The target is a DUF2383 domain-containing protein from Thermodesulfobacteriota, possibly one domain of a longer chain. Its binding site was a helical surface with exposed hydrophobic side chains at one end and a polar, largely basic patch at the other. The starting binder was a helical miniprotein of 79 residues. All structures and changes in binding described here were computed, and none was measured.

Target sequence: MPEPRRPKSYATGTAPAESAARAERPISTAQMDTSEIIDKLSDLAQLDVDAFHAYGQAIDSVEEMDLRSHLERYQSDHERHYVELSRIIREHGGNPPEFSRDFKGYLIAGFTSLRSAMGTKGALKAMKTNEEMTNRKYSQASGDMRFPVALRSILERFYGDEKTHLSWIEQTLNRIS

Starting binder: MSEILALGFVQHYKKDGEATEKYINEVYELEKKNADEPEELKAIEDFKKQIDDLKNDFKKNYKEGESSEEYLKKYLKKQ

In silico complex, binder last:
């Protein structure tokens, strides 16, 4: 057994420091902390609440049964997103927002009301604007690699719903124009 | 403009005017982009003007220490 270096016995002094250093600096330094996760999911949850209410306004202005049926499904998707995001927020120790409009929701409601008063086309144009906002926010969130993988997967599925909503609205506006 | 929206604007503008303007302008630009009829554009512009009138009055007449409700009551009396 070679005794090449007394540095080997000196190396025992490094092992505790190496363990502590590695434990204190995980690869997750680029990952979101819990507080940031709660904040970002709360913003998305509020976005879905405001979209839910905007759909309610648009639905009230649309008489065509097929169009109403699609709008009601998309409204329900936003409610489902809120419920699922709220559960995740609570699991992280946070408090989800109330299922009520905030200032941003009332601003959107003002514009939606103006557009919905101009018939079915107006209502769909209002919902196009709304879903462009949701698409932008969900695109940003689902593309944020700092989210835990499991959570990003959920956000990608929700983003898929938002893309479906916008696509259908755009196709429908083209069809009835 | 509803009183609920007007109060919310004052509260948010008081807290962070730059962020509030940025958000309102973002929504306004999308509404304009998606409008293709003159009456739609007029309605959008009229609504934006109501918001801008309130903003400009707030910048000029808001007194430090006033509550948002106190300020808004005075503004609405002038209308």
């Amino acid at each position: 057994m070679p005794e090449p270096r007394r540095p080997k016995s000196y190396a025992t002094g490094t092992a505790p420091a190496e363990s502590a250093a590695r434990a204190e600096r995980p690869i997750s330094t680029a990952q979101m902390d819990t507080s940031e996760i709660i904040d970002k999911l709360s913003d998305l949850a509020q976005l879905d609440v405001d979209a839910f209410h905007a759909y309610g306004q648009a639905i009230d202005s649309v008489e065509e049964m097929d169009l109403r049926s699609h709008l009601e499904r998309y409204q329900s998707d936003h409610e489902r997103h809120y419920v699922e995001l709220s559960r995740i927020i609570r699991e992280h120790g946070g408090n989800p927002p109330e299922f009520s409009r905030d200032f941003k929701g009332y601003l959107i409601a003002g514009f939606t009301s103006l557009r919905s008063a101009m018939g079915t086309k107006g209502a769909l144009k209002a919902m196009k604007t709304n879903e462009e906002m949701t698409n932008r926010k969900y695109s940003q969130a689902s593309g944020d690699m700092r989210f835990p993988v499991a959570l990003r997967s959920i956000l990608e599925r929700f983003y898929g719903d938002e893309k479906t909503h916008l696509s259908w609205i755009e196709q429908t506006l083209n069809r009835i124009s | 403009m509803s009183e609920i929206l007007a109060l919310g604007f004052v509260q948010h503008y008081k807290k962070d005017g730059e962020a509030t303007e940025k958000y309102i302008n973002e929504v306004y630009e999308l509404e304009k982009k998606n409008a293709d009829e003159p009456e739609e554009l007029k309605a959008i512009e009229d609504f934006k003007k109501q918001i801008d009138d309130l903003k400009n009055d707030f910048k000029k007449n808001y007194k430090e220490g006033e509550s948002s409700e106190e300020y808004l009551k005075k503004y609405l009396k002038k209308q």

The binder's first helix lay against target Phe103, Tyr106 and Leu107. Its second ran from that patch past Phe111 and Met133 to Lys128, Thr129 and Glu132, and its third met Phe111, Leu114, Arg115, Met118 and Lys125.

The first variant swapped Leu5 to Ile, Tyr23 to His, Ile24 to Thr and Glu26 to Tyr, and predicted affinity was essentially unchanged. Of target Phe103, Tyr106 and Leu107, position 5 kept only Tyr106. His23 retained only target Lys104, Thr24 lost Phe103, and Tyr26 gave up the salt bridge to Arg136. The contacts did not explain why these losses were tolerated, and the starting design stayed.

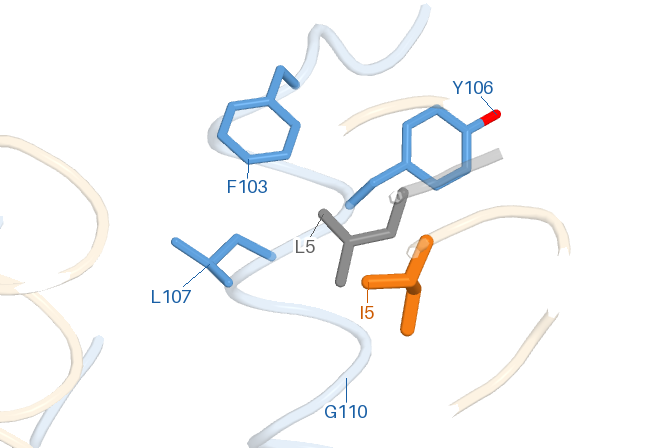
Binder Leu5 to Ile beside target Phe103, Tyr106 and Leu107, with the old side chain gray, the new one orange and target residues blue. Dashes in these pictures mark polar contacts in a single prediction; the discussion ignores those that don't recur across predictions.

Swapping Glu31 to Ile and Glu40 to Arg was predicted to destabilize the complex greatly. Both glutamates had formed salt bridges with target Arg115, and Glu40 also with Lys125. Ile31 still touched target Phe111 and Thr129 but had no charge, while Arg40 made only glancing contacts. Replacing the acids beside a basic patch, one of them with a positive charge, was the likely cost.

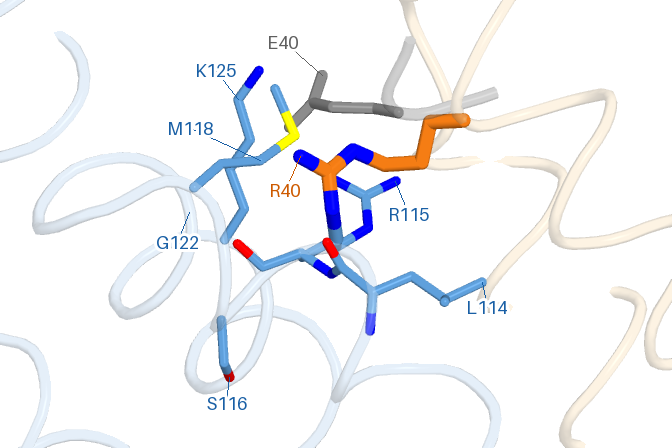
Binder Glu40 to Arg near target Leu114, Arg115, Met118 and Lys125.

With Gly8 to Leu and Ile51 to Leu, predicted affinity increased. Gly8 had hardly reached target Phe103, whereas Leu8 lay against both Phe103 and Tyr106. Leu51 firmed up a marginal contact with target Leu107. Leucine suits a helix better than glycine and can cover exposed aromatic rings, although either swap could have supplied the gain. This became the best design so far.

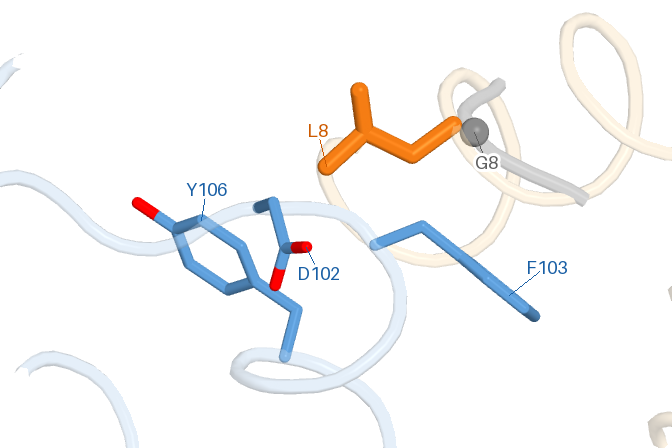
Binder Gly8 to Leu beside target Phe103 and Tyr106.

The next variant combined Glu31 to Asp, Glu40 to Ala, Phe47 to Tyr and Leu51 to Gln, and predicted affinity decreased. The shorter Asp31 hydrogen-bonded to target Thr129 but no longer paired with Arg115, and Ala40 could make no salt bridges. Polar Gln51 largely withdrew from target Leu107. Tyr47 added a hydrogen bond to the Leu107 backbone, evidently too little to compensate.

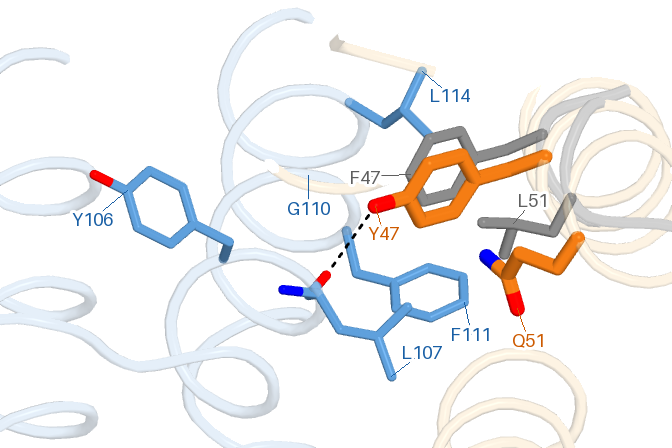
Binder Phe47 to Tyr and Leu51 to Gln near target Leu107, Gly110, Phe111 and Leu114.

Ala35 to Pro together with Ala43 to Leu brought a large decrease in predicted affinity. Ala35, in a loop, had grazed target Arg115, and Ala43 had rested on Leu114. The variant could not be placed reliably, so its contacts were unknown. Proline may have distorted the loop, or leucine may have been too bulky.

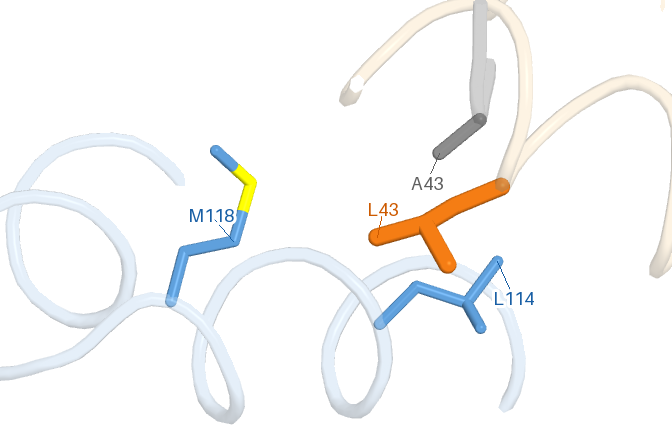
Binder Ala43 to Leu near target Leu114 and Met118.

Swapping Asn34 to Lys and Ala35 to Gln was predicted to be strongly destabilizing. Asn34 had hydrogen-bonded to target Lys128, Thr129 and Glu132, with a backbone hydrogen bond to Arg115. Lys34 merely touched target Ala126 and Thr129, and Gln35 leaned on Arg115. A compact amide can both donate and accept hydrogen bonds, which lysine cannot, so the lost network was the probable cause.

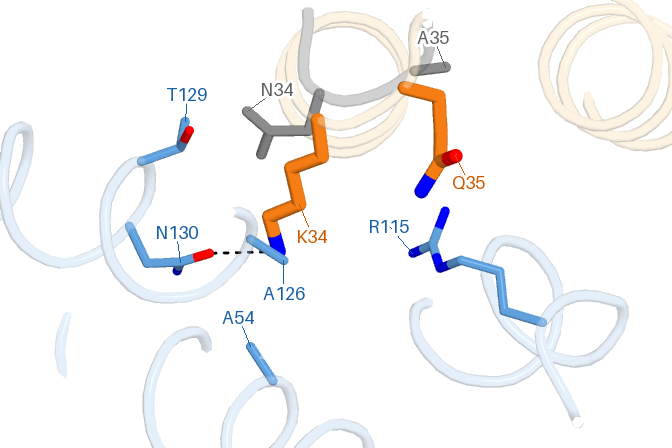
Binder Asn34 to Lys and Ala35 to Gln near target Arg115, Ala126 and Thr129, with the old binder laid onto the new pose.

For Glu26 to Asp, Leu30 to Val and Ala43 to Gln, predicted affinity fell sharply. Asp26 lost the salt bridge to target Arg136, and the smaller Val30 lost Met133 and Arg136. Gln43 still met target Leu114, but the backbone bond from binder Asn34 to Arg115 disappeared. Since the first variant had tolerated losing the Arg136 bridge, the swaps at 30 and 43 seemed likelier culprits.

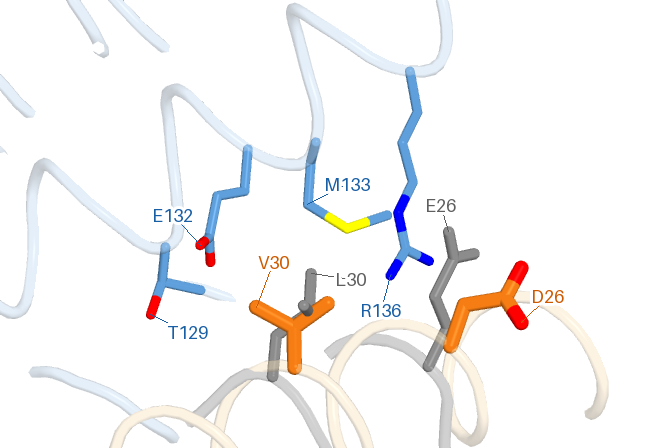
Binder Leu30 to Val and Glu26 to Asp near target Thr129, Glu132, Met133 and Arg136.

A variant with Ile24 to Val, Lys59 to Leu and Tyr62 to His was predicted to stabilize the complex. Val24 kept target Leu107 but lost Phe103, and binder Leu51 slipped off Leu107. Positions 59 and 62 had no consistent target contact before or after. The contacts therefore did not account for the gain, but all three swaps were carried forward.

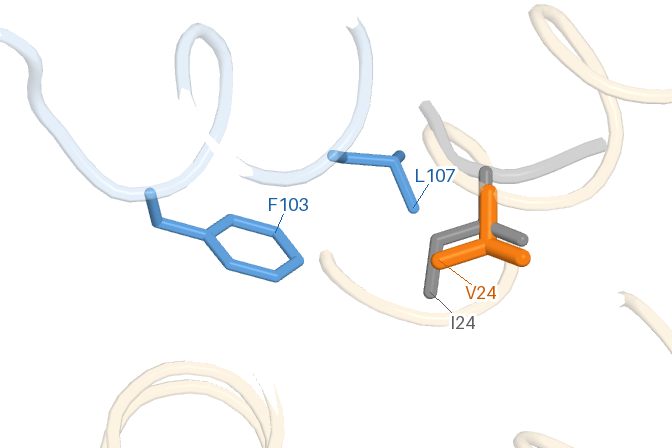
Binder Ile24 to Val beside target Phe103 and Leu107.

Phe9 to Tyr, Glu31 to Arg and Glu39 to Ala together lowered predicted affinity greatly. Tyr9 still met target Phe103, and position 39 remained peripheral. Arg31 gained a hydrogen bond to target Asn130 but lost the bridge to Arg115, and binder Asn34 let go of Lys128. The charge reversal beside Arg115 was the most plausible cause.

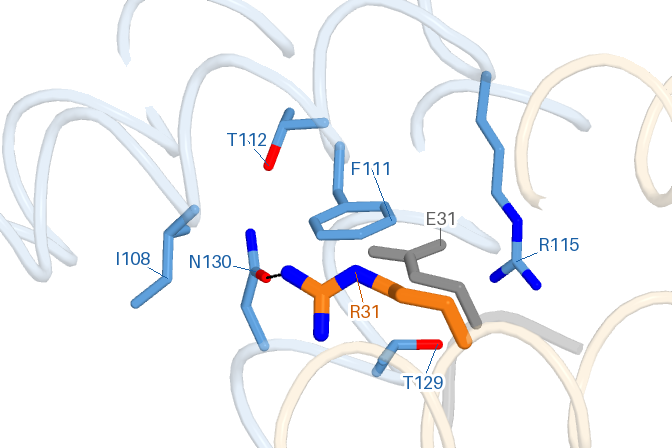
Binder Glu31 to Arg near target Phe111, Arg115, Thr129 and Asn130.

The combination of His12 to Trp, Tyr23 to Glu, Val24 to Ile and Asp36 to Glu was predicted to destabilize the complex. Trp12 kept target Phe103, Ile24 regained it, and Glu36 preserved the bridge to Lys125. Glu23 left target Lys104 and Leu107 for Phe103, placing a charge by an aromatic ring. The first helix also appeared to shift, with binder Leu5 losing Phe103 and Tyr106, but no single swap could be blamed.

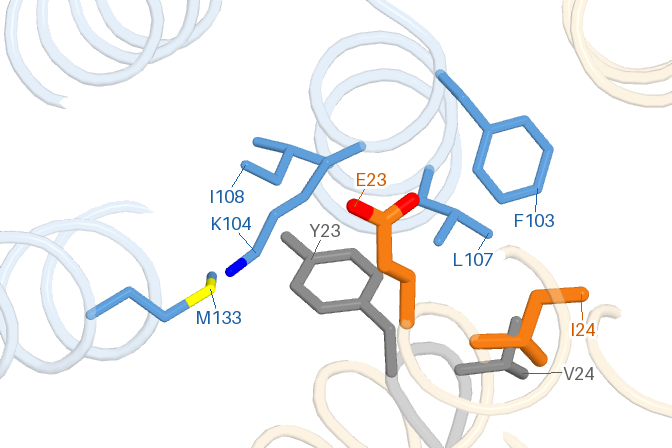
Binder Tyr23 to Glu and Val24 to Ile near target Phe103, Lys104 and Leu107.

Swapping Val10 to Ala and Lys77 to Ala left predicted affinity about level. Neither position had a lasting target contact, and binder Leu51 returned to target Leu107 without evident benefit. The swaps were not kept.

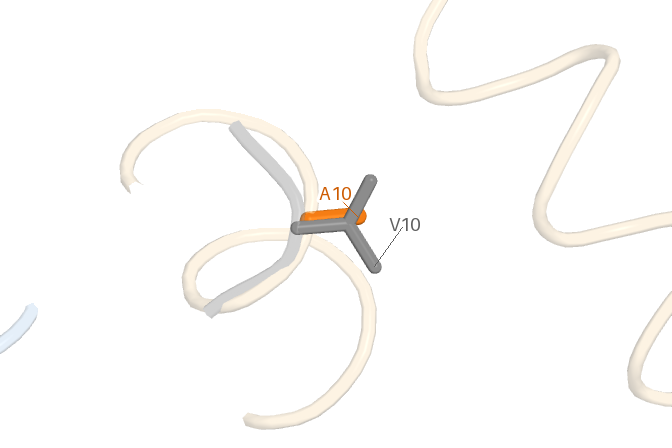
Binder Val10 to Ala, with no target residue close enough to draw.

With Leu8 to Met, Val24 to Phe, Glu40 to Ile and Ile44 to Lys, predicted affinity dropped steeply. No trustworthy arrangement of the complex emerged, so only the old contacts offered clues. Isoleucine could not replace the salt bridges of Glu40, and Lys44 put a positive charge where Ile44 had touched target Arg115. Phe24 may also have crowded target Leu107.

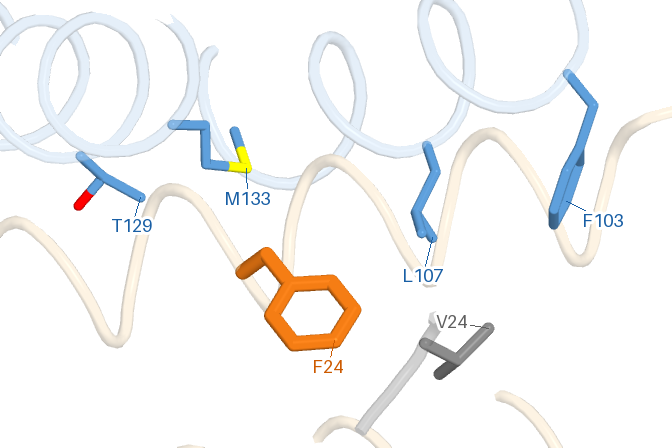
Binder Val24 to Phe near target Phe103 and Leu107, with the variant laid onto the earlier design's pose.

Val10 to Ala paired with Lys60 to Glu made no appreciable difference to predicted affinity. Neither position engaged the target steadily, before or after, and the best design so far stood.

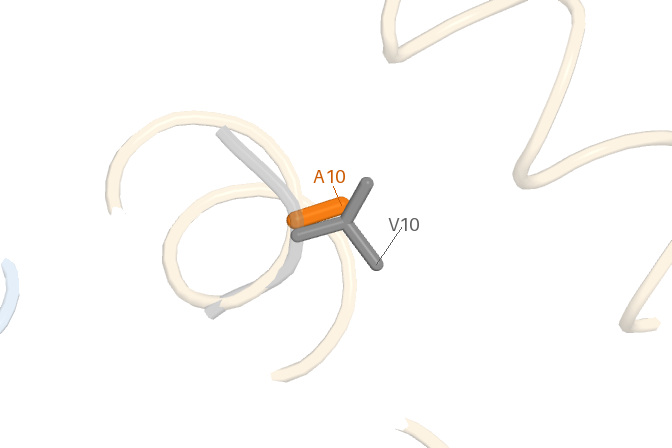
Binder Val10 to Ala, with no target residue within drawing distance.

Combining Val10 to Ala, Tyr23 to Gln, Lys60 to Glu and Ser68 to Val increased predicted affinity. Gln23 traded target Lys104 and Leu107 for Phe103, much as Glu23 had, but without a charge. Binder Val24 regained Phe103, Val27 moved from Leu107 to Lys104, and Glu31 added a backbone hydrogen bond to Arg115. As the swaps at 10 and 60 had been neutral by themselves, the gain probably involved Gln23 or Val68, although Val68 had no regular target contact. All four were carried forward.

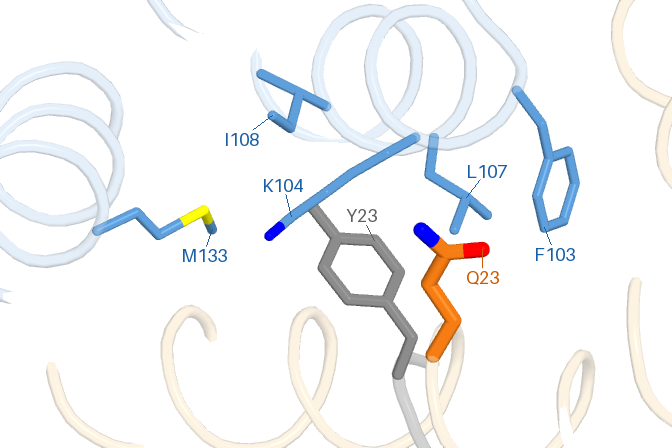
Binder Tyr23 to Gln near target Phe103, Lys104 and Leu107.

His12 to Trp with Ile44 to Phe was predicted to be roughly neutral. Trp12 met target Phe103 as histidine had, and Phe44 added Leu114 to its contacts with Phe111 and Arg115, while binder Glu40 lay less closely against Lys125. The larger rings apparently fitted without helping, and were not kept.

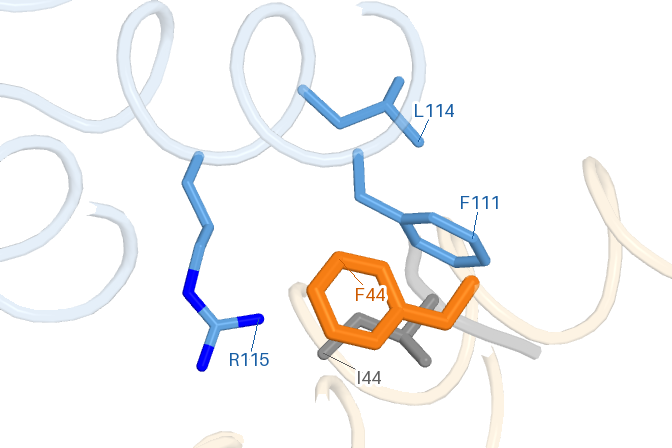
Binder Ile44 to Phe beside target Phe111, Leu114 and Arg115.

Swapping Tyr28 to Val, Glu31 to Lys and Glu40 to Asp was predicted to destabilize the complex severely. Val28 lost a faint contact with target Phe111, and Asp40 kept its salt bridges but no longer reached Met118. Lys31 hydrogen-bonded to target Asn130 and the Ala126 backbone, giving up its links to Arg115. With the charge at 40 preserved, suspicion again fell mainly on position 31.

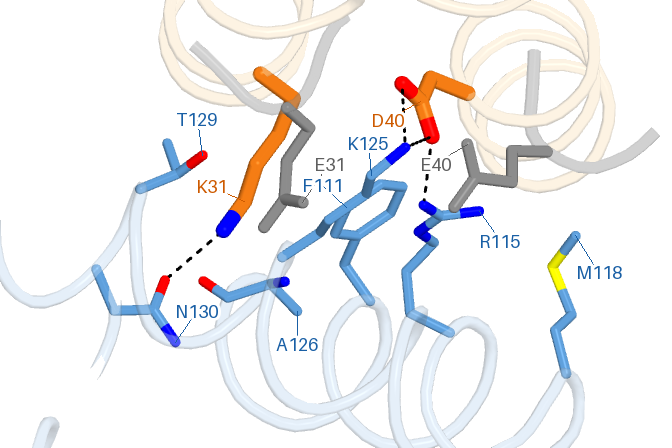
Binder Glu31 to Lys and Glu40 to Asp near target Arg115, Met118, Lys125, Ala126 and Asn130.

The best design overall was thus the one that introduced Gln23. It differed from the start by Leu8, Ala10, Gln23, Val24, Leu51, Leu59, Glu60, His62 and Val68. Its predicted affinity was far higher, and its interface was modelled with confidence.

Final binder: MSEILALLFAQHYKKDGEATEKQVNEVYELEKKNADEPEELKAIEDFKKQLDDLKNDFLENHKEGESVEEYLKKYLKKQ

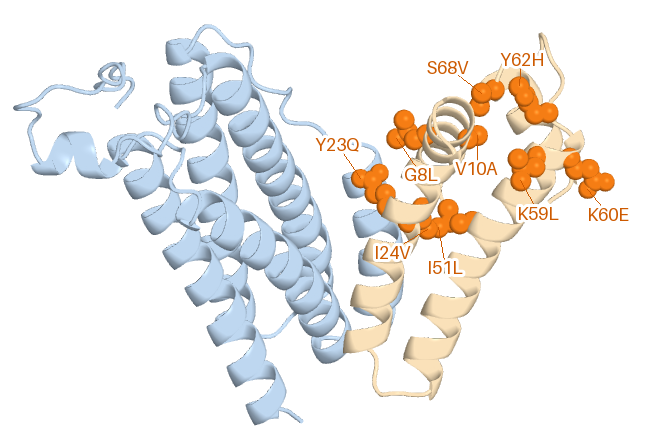
The whole final complex, with the target pale blue, the binder pale orange and side chains that differ from the start as orange spheres.

The predictions favored a binder that covered target Phe103, Tyr106 and Leu107 with hydrophobic side chains: Ile4, Leu5, Leu8, Phe9 and Val24, flanked by His12, Thr20 and an uncharged Gln23. Binder Val27, Leu30, Ile44 and Phe47 extended that cover over target Phe111, Leu114 and Met133. At the polar end, they favored glutamates at 31 and 40 facing target Arg115, with Glu40 and Asp36 pairing with Lys125, and Asn34 bonding to Lys128, Thr129 and Glu132. Every variant that replaced Glu31, Asn34 or Glu40 lost predicted affinity, though always alongside other swaps. With the same caveat, the predictions argued against positive charges near Arg115, shortening those glutamates or Leu30, enlarging Ala43, and placing proline at 35.